Our target was a STAS/SEC14 domain-containing protein from Bacteroidota, possibly just one domain of it. Its site ran along a helix and onto a neighbouring strand, and the binder facing it was a 122-residue nanobody.

The target sequence: MEKKAHITKIVDDHILYFRFLKGNALENYQVGLQECKDNMALPNVDVIVVVVEDDNTMFNKEMQDIWIMTGDLADQNGLVKWGVVVPSLAKEITIQYLVQGGQDGDRNYEHFISTDEEEVIAWAKSK

The starting nanobody: EVQLQASGGGFVQPGGSLRLSCAASGATSNIHAVGWFRQAPGKEREFVSAIYWYNPNKHYYADSVKGRFTISRDNSKNTVYLQMNSLRAEDTATYYCAWLFRDLTRGSRLYWGQGTQVTVSS

The predicted pose of the binder on its target:
Amino acid sequence: MEKKAHITKIVDDHILYFRFLKGNALENYQVGLQECKDNMALPNVDVIVVVVEDDNTMFNKEMQDIWIMTGDLADQNGLVKWGVVVPSLAKEITIQYLVQGGQDGDRNYEHFISTDEEEVIAWAKSK
Amino acid sequence: EVQLQASGGGFVQPGGSLRLSCAASGATSNIHAVGWFRQAPGKEREFVSAIYWYNPNKHYYADSVKGRFTISRDNSKNTVYLQMNSLRAEDTATYYCAWLFRDLTRGSRLYWGQGTQVTVSS
């Protein structure tokens, strides 16, 4: 089995925490995002936090489609919050657009993207 | 709601200069950061430059434009600028401004401008 490029755990019994480690391949991010989508269907999960460590990750069409589809599934699974920790302002801007559902996005979840992991975790735990 | 108005694109010869601007109006409280991205036909939209609104000493450039492009903003006009010098054919693209608003109690929101064409050709 190839070493995973991500860490997954449950925080506070209802927050799915997912960390993409520094990786070298787009397919590792595709697999990781698919795993995130599968785990958000768990009945106790209503908040997710995704951490993206690698600033070199290219946001090609396939990656963008996975983020959009994850948002669709998050709405379907009743997600109430989606936080993302990013390595740079460039990624913050790019990922914010995808997570909010585009220019006129109408996602059912609240979202918060920042370069500061402590800030995102505190937001995710807040009511 | 926020309205974004971008301008300054056009046709220029290699080695020339252009200055893009993007002004925000409407509900413009809580500005966090503003950036420029570009997209050439058949390519993905790529990062060009970004600046934090309330800490403008924090600004960033893609490697391909460092030393040639300068981002700046005018707080009194809610306007971001991109000064593009020493333009090359590979800079030909539609340029988009992106405005990131952040409210720590309600979350963040990003708005894209409509884009402005920059064409560098002899």

Every structure and binding effect here came from computation, so please take none as an experimental finding. Numbering runs sequentially along each chain, with no antibody scheme.

The target's helical face offered Leu89, Ala90, Ile93 and Tyr97, alongside the polar Glu92, Gln96 and Gln100. Its strand ran from His111 to Ser114, with Glu119 nearby. A script made substitutions in the nanobody, always starting from the best design so far, which I'll call the parent.

We began with G35Y, A50V and R102I. Gly35 in CDR1 grazed the target's Ile93, and Ala50 in CDR2 rested on its Leu89. Arg102 in CDR3 formed salt bridges with the target's Glu92 and Glu119 and contacted its strand. With these substitutions, predicted affinity fell sharply, and the parent stayed. No reliable pose emerged, but isoleucine cannot make salt bridges, and the other enlarged side chains may have crowded the helix.

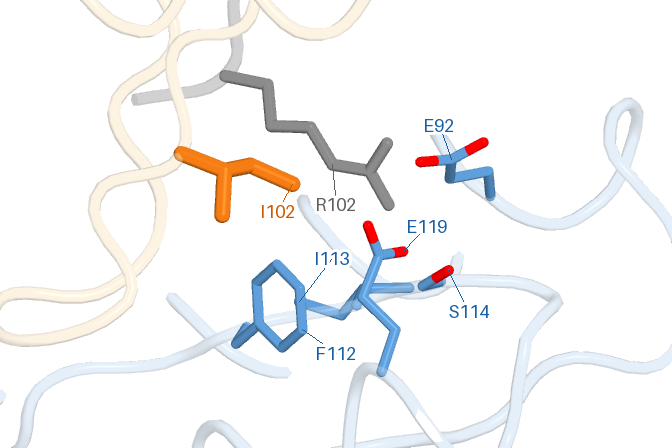
R102I near the target's Glu92, Phe112 and Glu119, with the old side chain gray, the new one orange and target residues blue. Only one of the repeated predictions is pictured each time, with dashes for its possible hydrogen bonds; some don't hold up in repeat predictions, and the text doesn't count them.

Next came L104G, S108H and R109F, all in CDR3. Leu104 brushed the target's Phe112, Glu119 and Trp123; Ser108 made backbone hydrogen bonds to its Gln96 and His111; and Arg109 met its Gln100 and an adjoining loop. The complex was predicted to form far less readily, so we kept the parent. The pose was uncertain; perhaps histidine fitted poorly between helix and strand.

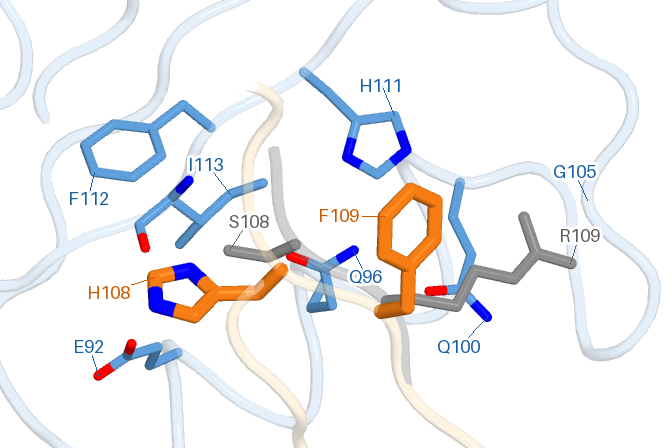
S108H and R109F near the target's Gln96, Gln100 and His111.

R102S, G107H and S108E replaced the salt-bridging arginine, a glycine skimming the target's His111 and Phe112, and that same serine. The bottom line was much poorer predicted binding, and the parent remained. The model found no convincing placement. Trading a positive charge for a negative one near the target's glutamates may have hurt.

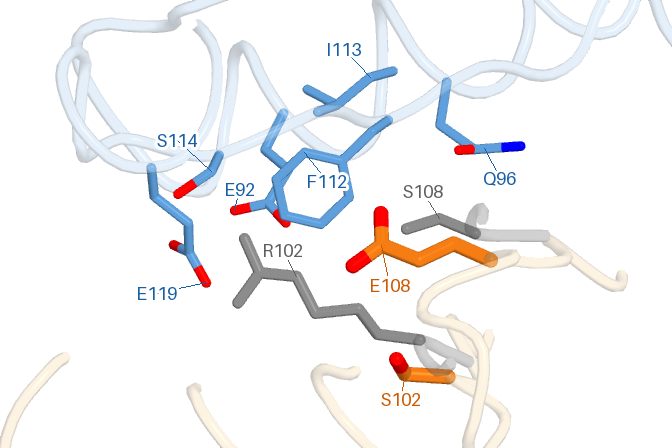
S108E and R102S beside the target's Glu92, Gln96 and Glu119.

T105V and S108T changed a CDR3 threonine with no stable contact and the serine bridging the target's Gln96 and His111. Predicted affinity rose, and this design became the parent. Val105 made a backbone hydrogen bond to the target's Trp123. Thr108 kept the backbone bonds, added hydrogen bonds to its Gln96 and Ile113 backbone, and leaned on its Phe112. Keeping a small hydroxyl side chain probably suited this spot, though either substitution could have contributed.

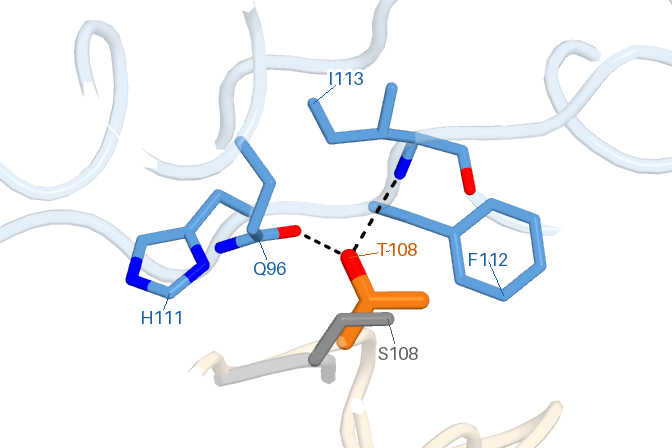
S108T beside the target's Gln96, His111, Phe112 and Ile113.

Then we had R102K, G107T and T108I. Arg102 paired with the target's Glu119, Gly107 lightly touched its strand, and Thr108 was hydrogen-bonded between helix and strand. This complex was expected to form much less readily, and the parent stood. There was no trustworthy pose. Lysine retained the charge, but isoleucine lacked the hydroxyl, and threonine may have restricted a turn that needed glycine.

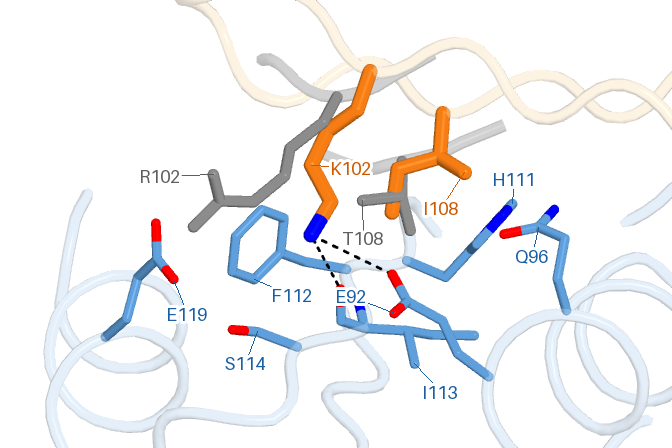
T108I and R102K near the target's Gln96, Ile113 and Glu119.

G35K, Y52R and T108R altered the glycine by the target's Ile93, a CDR2 tyrosine lying on its Leu89 and hydrogen-bonding to its Glu92, and Thr108. The upshot was far poorer modelled binding, with no change of parent. Without a dependable pose, I can only suggest that long, charged side chains were hard to accommodate at 35 or 108.

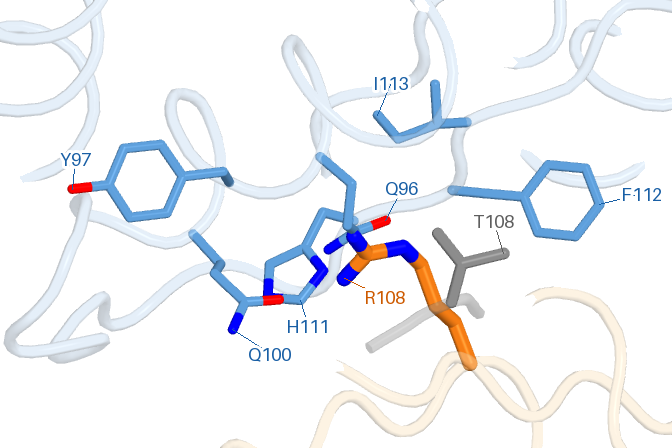
T108R, laid onto the parent's pose, near the target's Gln96, His111 and Phe112.

G35L and L110E changed that glycine again, along with a CDR3 leucine that sat against the target's Ile93 and Tyr97 and made a backbone hydrogen bond to its Gln100. Predicted affinity dropped steeply, and we kept the parent. The placement was unresolved, but burying glutamate against a hydrophobic patch would be costly, and leucine may have overfilled position 35.

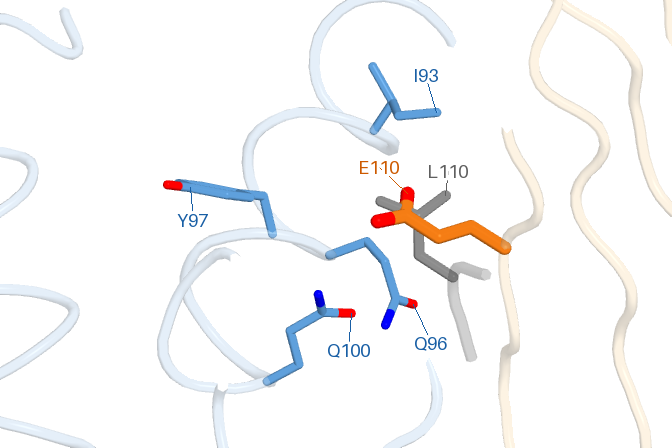
L110E beside the target's Ile93, Gln96, Tyr97 and Gln100.

Now consider H32N, Y52R and N55D. His32 in CDR1 and Tyr52 both hydrogen-bonded to the target's Glu92, with Tyr52 also covering its Leu89, while Asn55 in CDR2 had no lasting partner. The complex was predicted to form more readily, making this the new parent. Asn32 kept the hydrogen bond, and Asp55 stayed unengaged. Arg52 still lay on the target's Leu89 but now formed a salt bridge with its Glu92. That pairing was a plausible source of the gain, and it suggested that Y52R's earlier companions had caused the trouble.

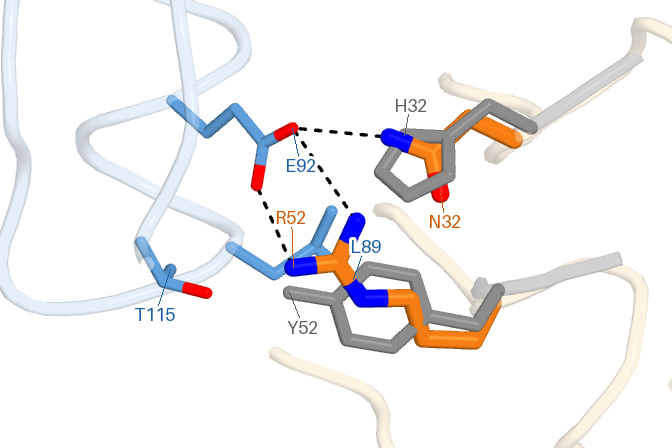
Y52R and H32N beside the target's Leu89 and Glu92.

L104G and R109Y replaced a leucine now nestled against the target's Phe112 and Glu119, and an arginine resting on its His111. On balance, predicted binding was poorer, so the parent held. Tyr109 preserved that contact, but Gly104 only skimmed the surface, and the binder's Leu110 left the target's Ile93. Lost hydrophobic packing was a likely cost.

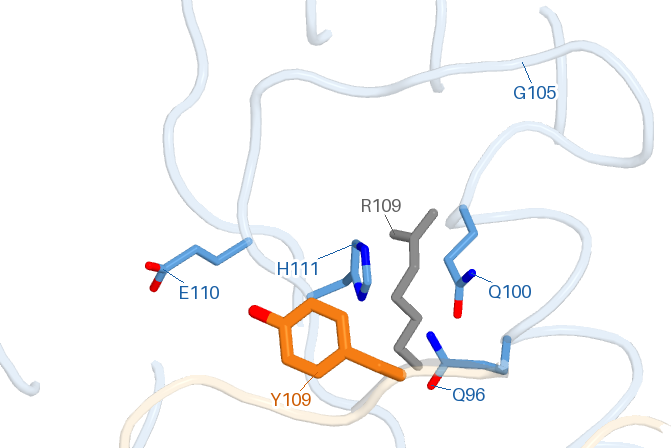
R109Y near the target's Gln100, Glu110 and His111.

The following design repeated L104G and R109Y and added R102S, removing the arginine paired with the target's Glu119. Predicted affinity decreased relative to the parent, which stayed. Ser102 found no steady partner, presumably being too short and lacking the charge. Since the other substitutions had already been unfavourable together, the serine's share was unclear.

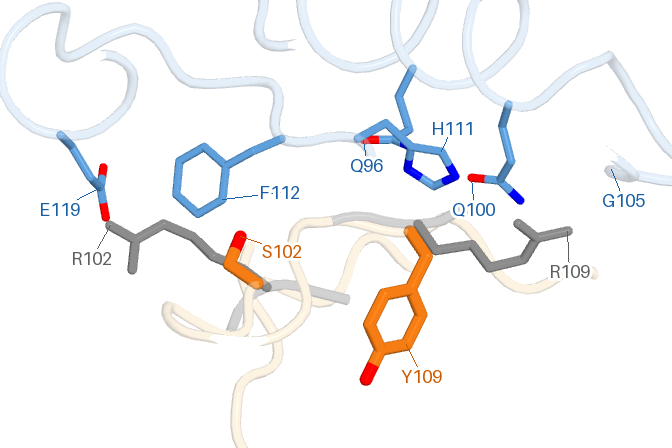
R109Y and R102S near the target's His111, Phe112 and Glu119.

N32K, I51A and T108M changed the asparagine bonded to the target's Glu92, a CDR2 isoleucine just reaching its Leu89, and the threonine at its strand. The modelled complex formed far less readily, and the parent was retained. The nanobody shifted, Lys32 lost the Glu92 contact, and Ala51 remained peripheral. Met108 kept only backbone bonds to the target's Gln96 and His111, so the missing hydroxyl may have mattered.

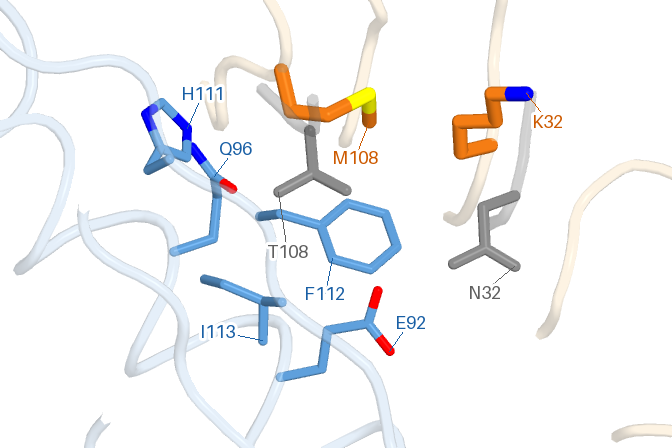
T108M and N32K near the target's Glu92, Gln96 and Ile113.

In G35S, K58D and T108S, the outgoing glycine grazed the target's Ile93, the CDR2 lysine grazed its Leu89, and the threonine bonded to its helix and strand. The net result was improved predicted binding, and this design took over as parent. Ser35 now packed against Ile93 and Asp58 against Leu89, while Ser108 maintained the hydrogen-bond network. The binder's Arg102 regained its salt bridge to the target's Glu92, although Asn32 lost its bond there. Serine may have filled a small gap at 35, but no substitution was tested alone.

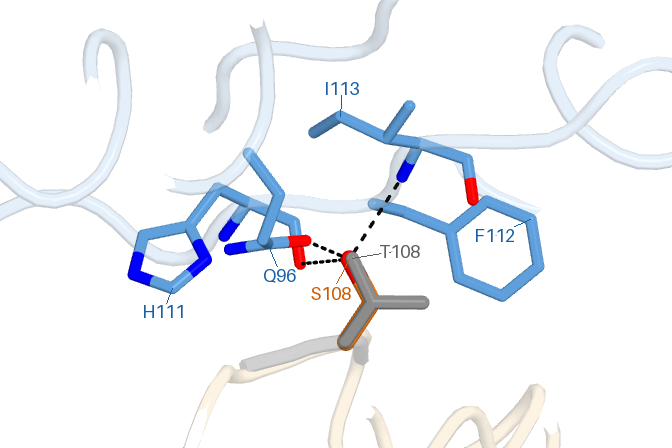
T108S beside the target's Gln96, His111 and Ile113.

D58M, L100F and S108V changed the aspartate on the target's Leu89, a CDR3 leucine lying across its Glu92, Ile93 and Gln96, and the restored serine. Computed affinity plunged, leaving the parent in place. No credible pose was available. Valine resembles threonine without the hydroxyl, which hinted at a need for hydrogen bonding, though phenylalanine could equally have crowded the helix.

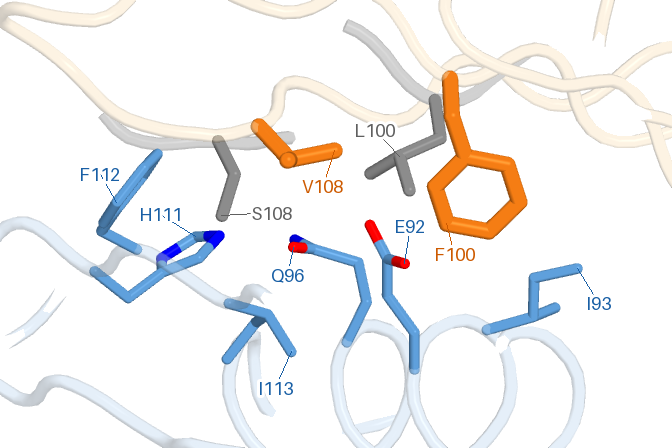
S108V and L100F near the target's Glu92, Ile93, Gln96 and His111.

R102N, S108M and L110G removed the arginine bridging the target's glutamates, the serine at its strand, and the leucine on its Gln96 and Tyr97. The complex was expected to form much less readily, so the parent continued. In a shifted pose, Asn102 held nothing consistently, Met108 lost the bond to the target's Ile113, and Gly110 kept only its backbone bond to Gln100. Several anchors had probably weakened at once.

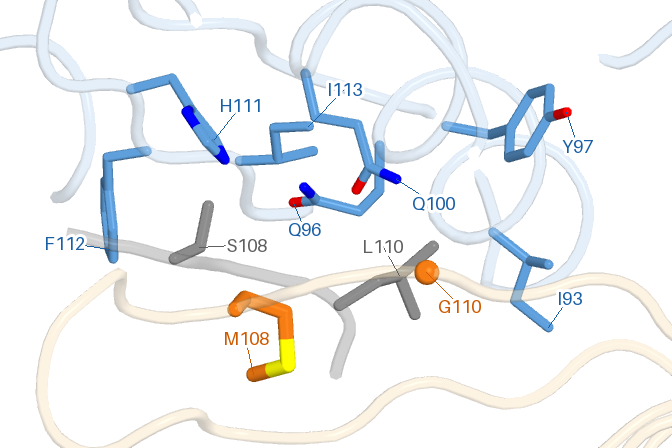
S108M and L110G beside the target's Gln96, Tyr97, Gln100 and His111.

A50Q, L100K and L110S changed the alanine on the target's Leu89 and both CDR3 leucines lying along its helix. The verdict was far poorer predicted binding, and the parent stayed. The model could not settle on a pose; I would infer that polar replacements suited this largely hydrophobic face badly.

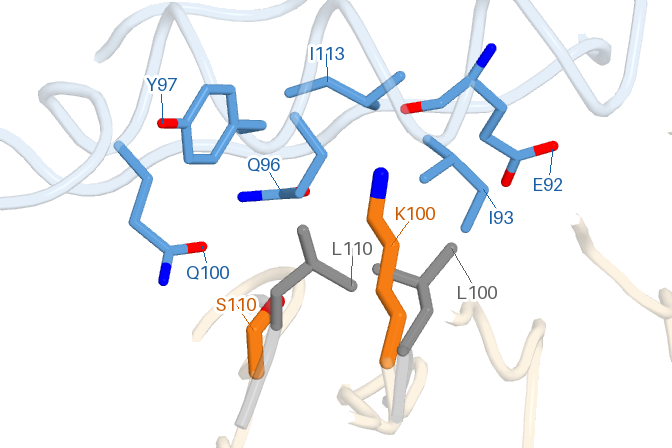
L100K and L110S, laid onto the parent's pose, near the target's Ile93, Gln96 and Tyr97.

R102G and S108Y again replaced the arginine at the target's glutamates and the serine bonded to its Gln96 and strand. Predicted affinity declined, and we kept the parent. The binder moved, and Gly102 had no stable contact. Tyr108 lost the bond to the target's Ile113 but kept backbone bonds and lay on its Phe112. That packing may have softened the loss, so bulk alone could not explain the outcomes at 108.

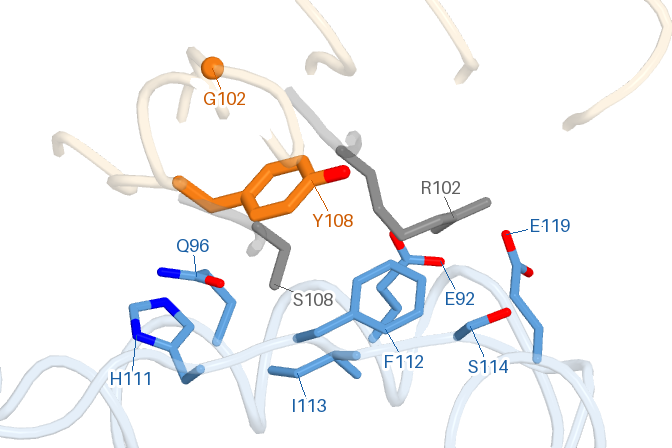
S108Y and R102G near the target's Glu92, Phe112 and Glu119.

L100P, L104Y and S108N changed the leucine across the target's helix, the leucine on its Phe112 and Glu119, and the hydrogen-bonding serine. The complex was predicted to form far less readily, and the parent stood. Tyr104 and Asn108 preserved most contacts, while Pro100 touched only the target's Ile93. The contacts hardly explained so large a drop; proline may have strained the base of CDR3.

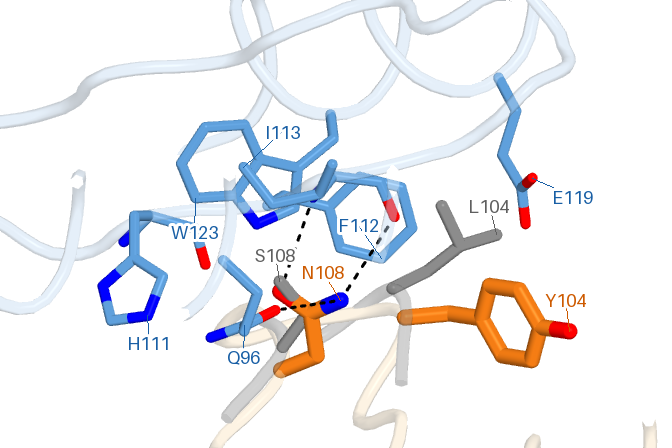
S108N and L104Y beside the target's Gln96, His111, Phe112 and Glu119.

The best design overall was therefore the one made by G35S, K58D and T108S. Relative to the start, it carried H32N, G35S, Y52R, N55D, K58D and T105V, with position 108 back at serine. Its predicted binding was far better, and its interface was modelled with confidence.

Its sequence: EVQLQASGGGFVQPGGSLRLSCAASGATSNINAVSWFRQAPGKEREFVSAIRWYDPNDHYYADSVKGRFTISRDNSKNTVYLQMNSLRAEDTATYYCAWLFRDLVRGSRLYWGQGTQVTVSS

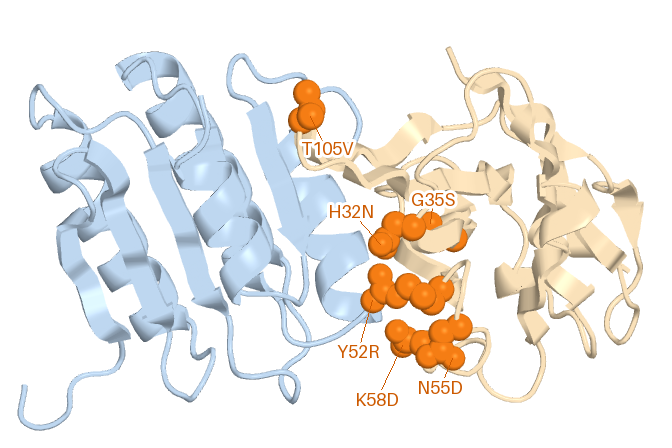
The whole final complex, with the target pale blue, the binder pale orange and side chains that differ from the start as orange spheres.

So what did this target want? Since substitutions always came in groups, these preferences are inferences. The predictions favored hydrophobic cover for its helix, from Leu89 to Tyr97, supplied by the binder's Leu100, Leu110 and framework Phe37, Phe47, Tyr60 and Trp112, with small residues at 35 and 50. They favored arginine at binder positions 52 and 102, facing the target's Glu92 and, for 102, Glu119. Beside the target's strand, they favored serine or threonine at 108, glycine at 107, and leucine at 104 to cover its Phe112.

The predictions argued against large side chains at 35, polar replacements for the leucines on the helix, removing Arg102, and giving up the small hydroxyl side chain at 108.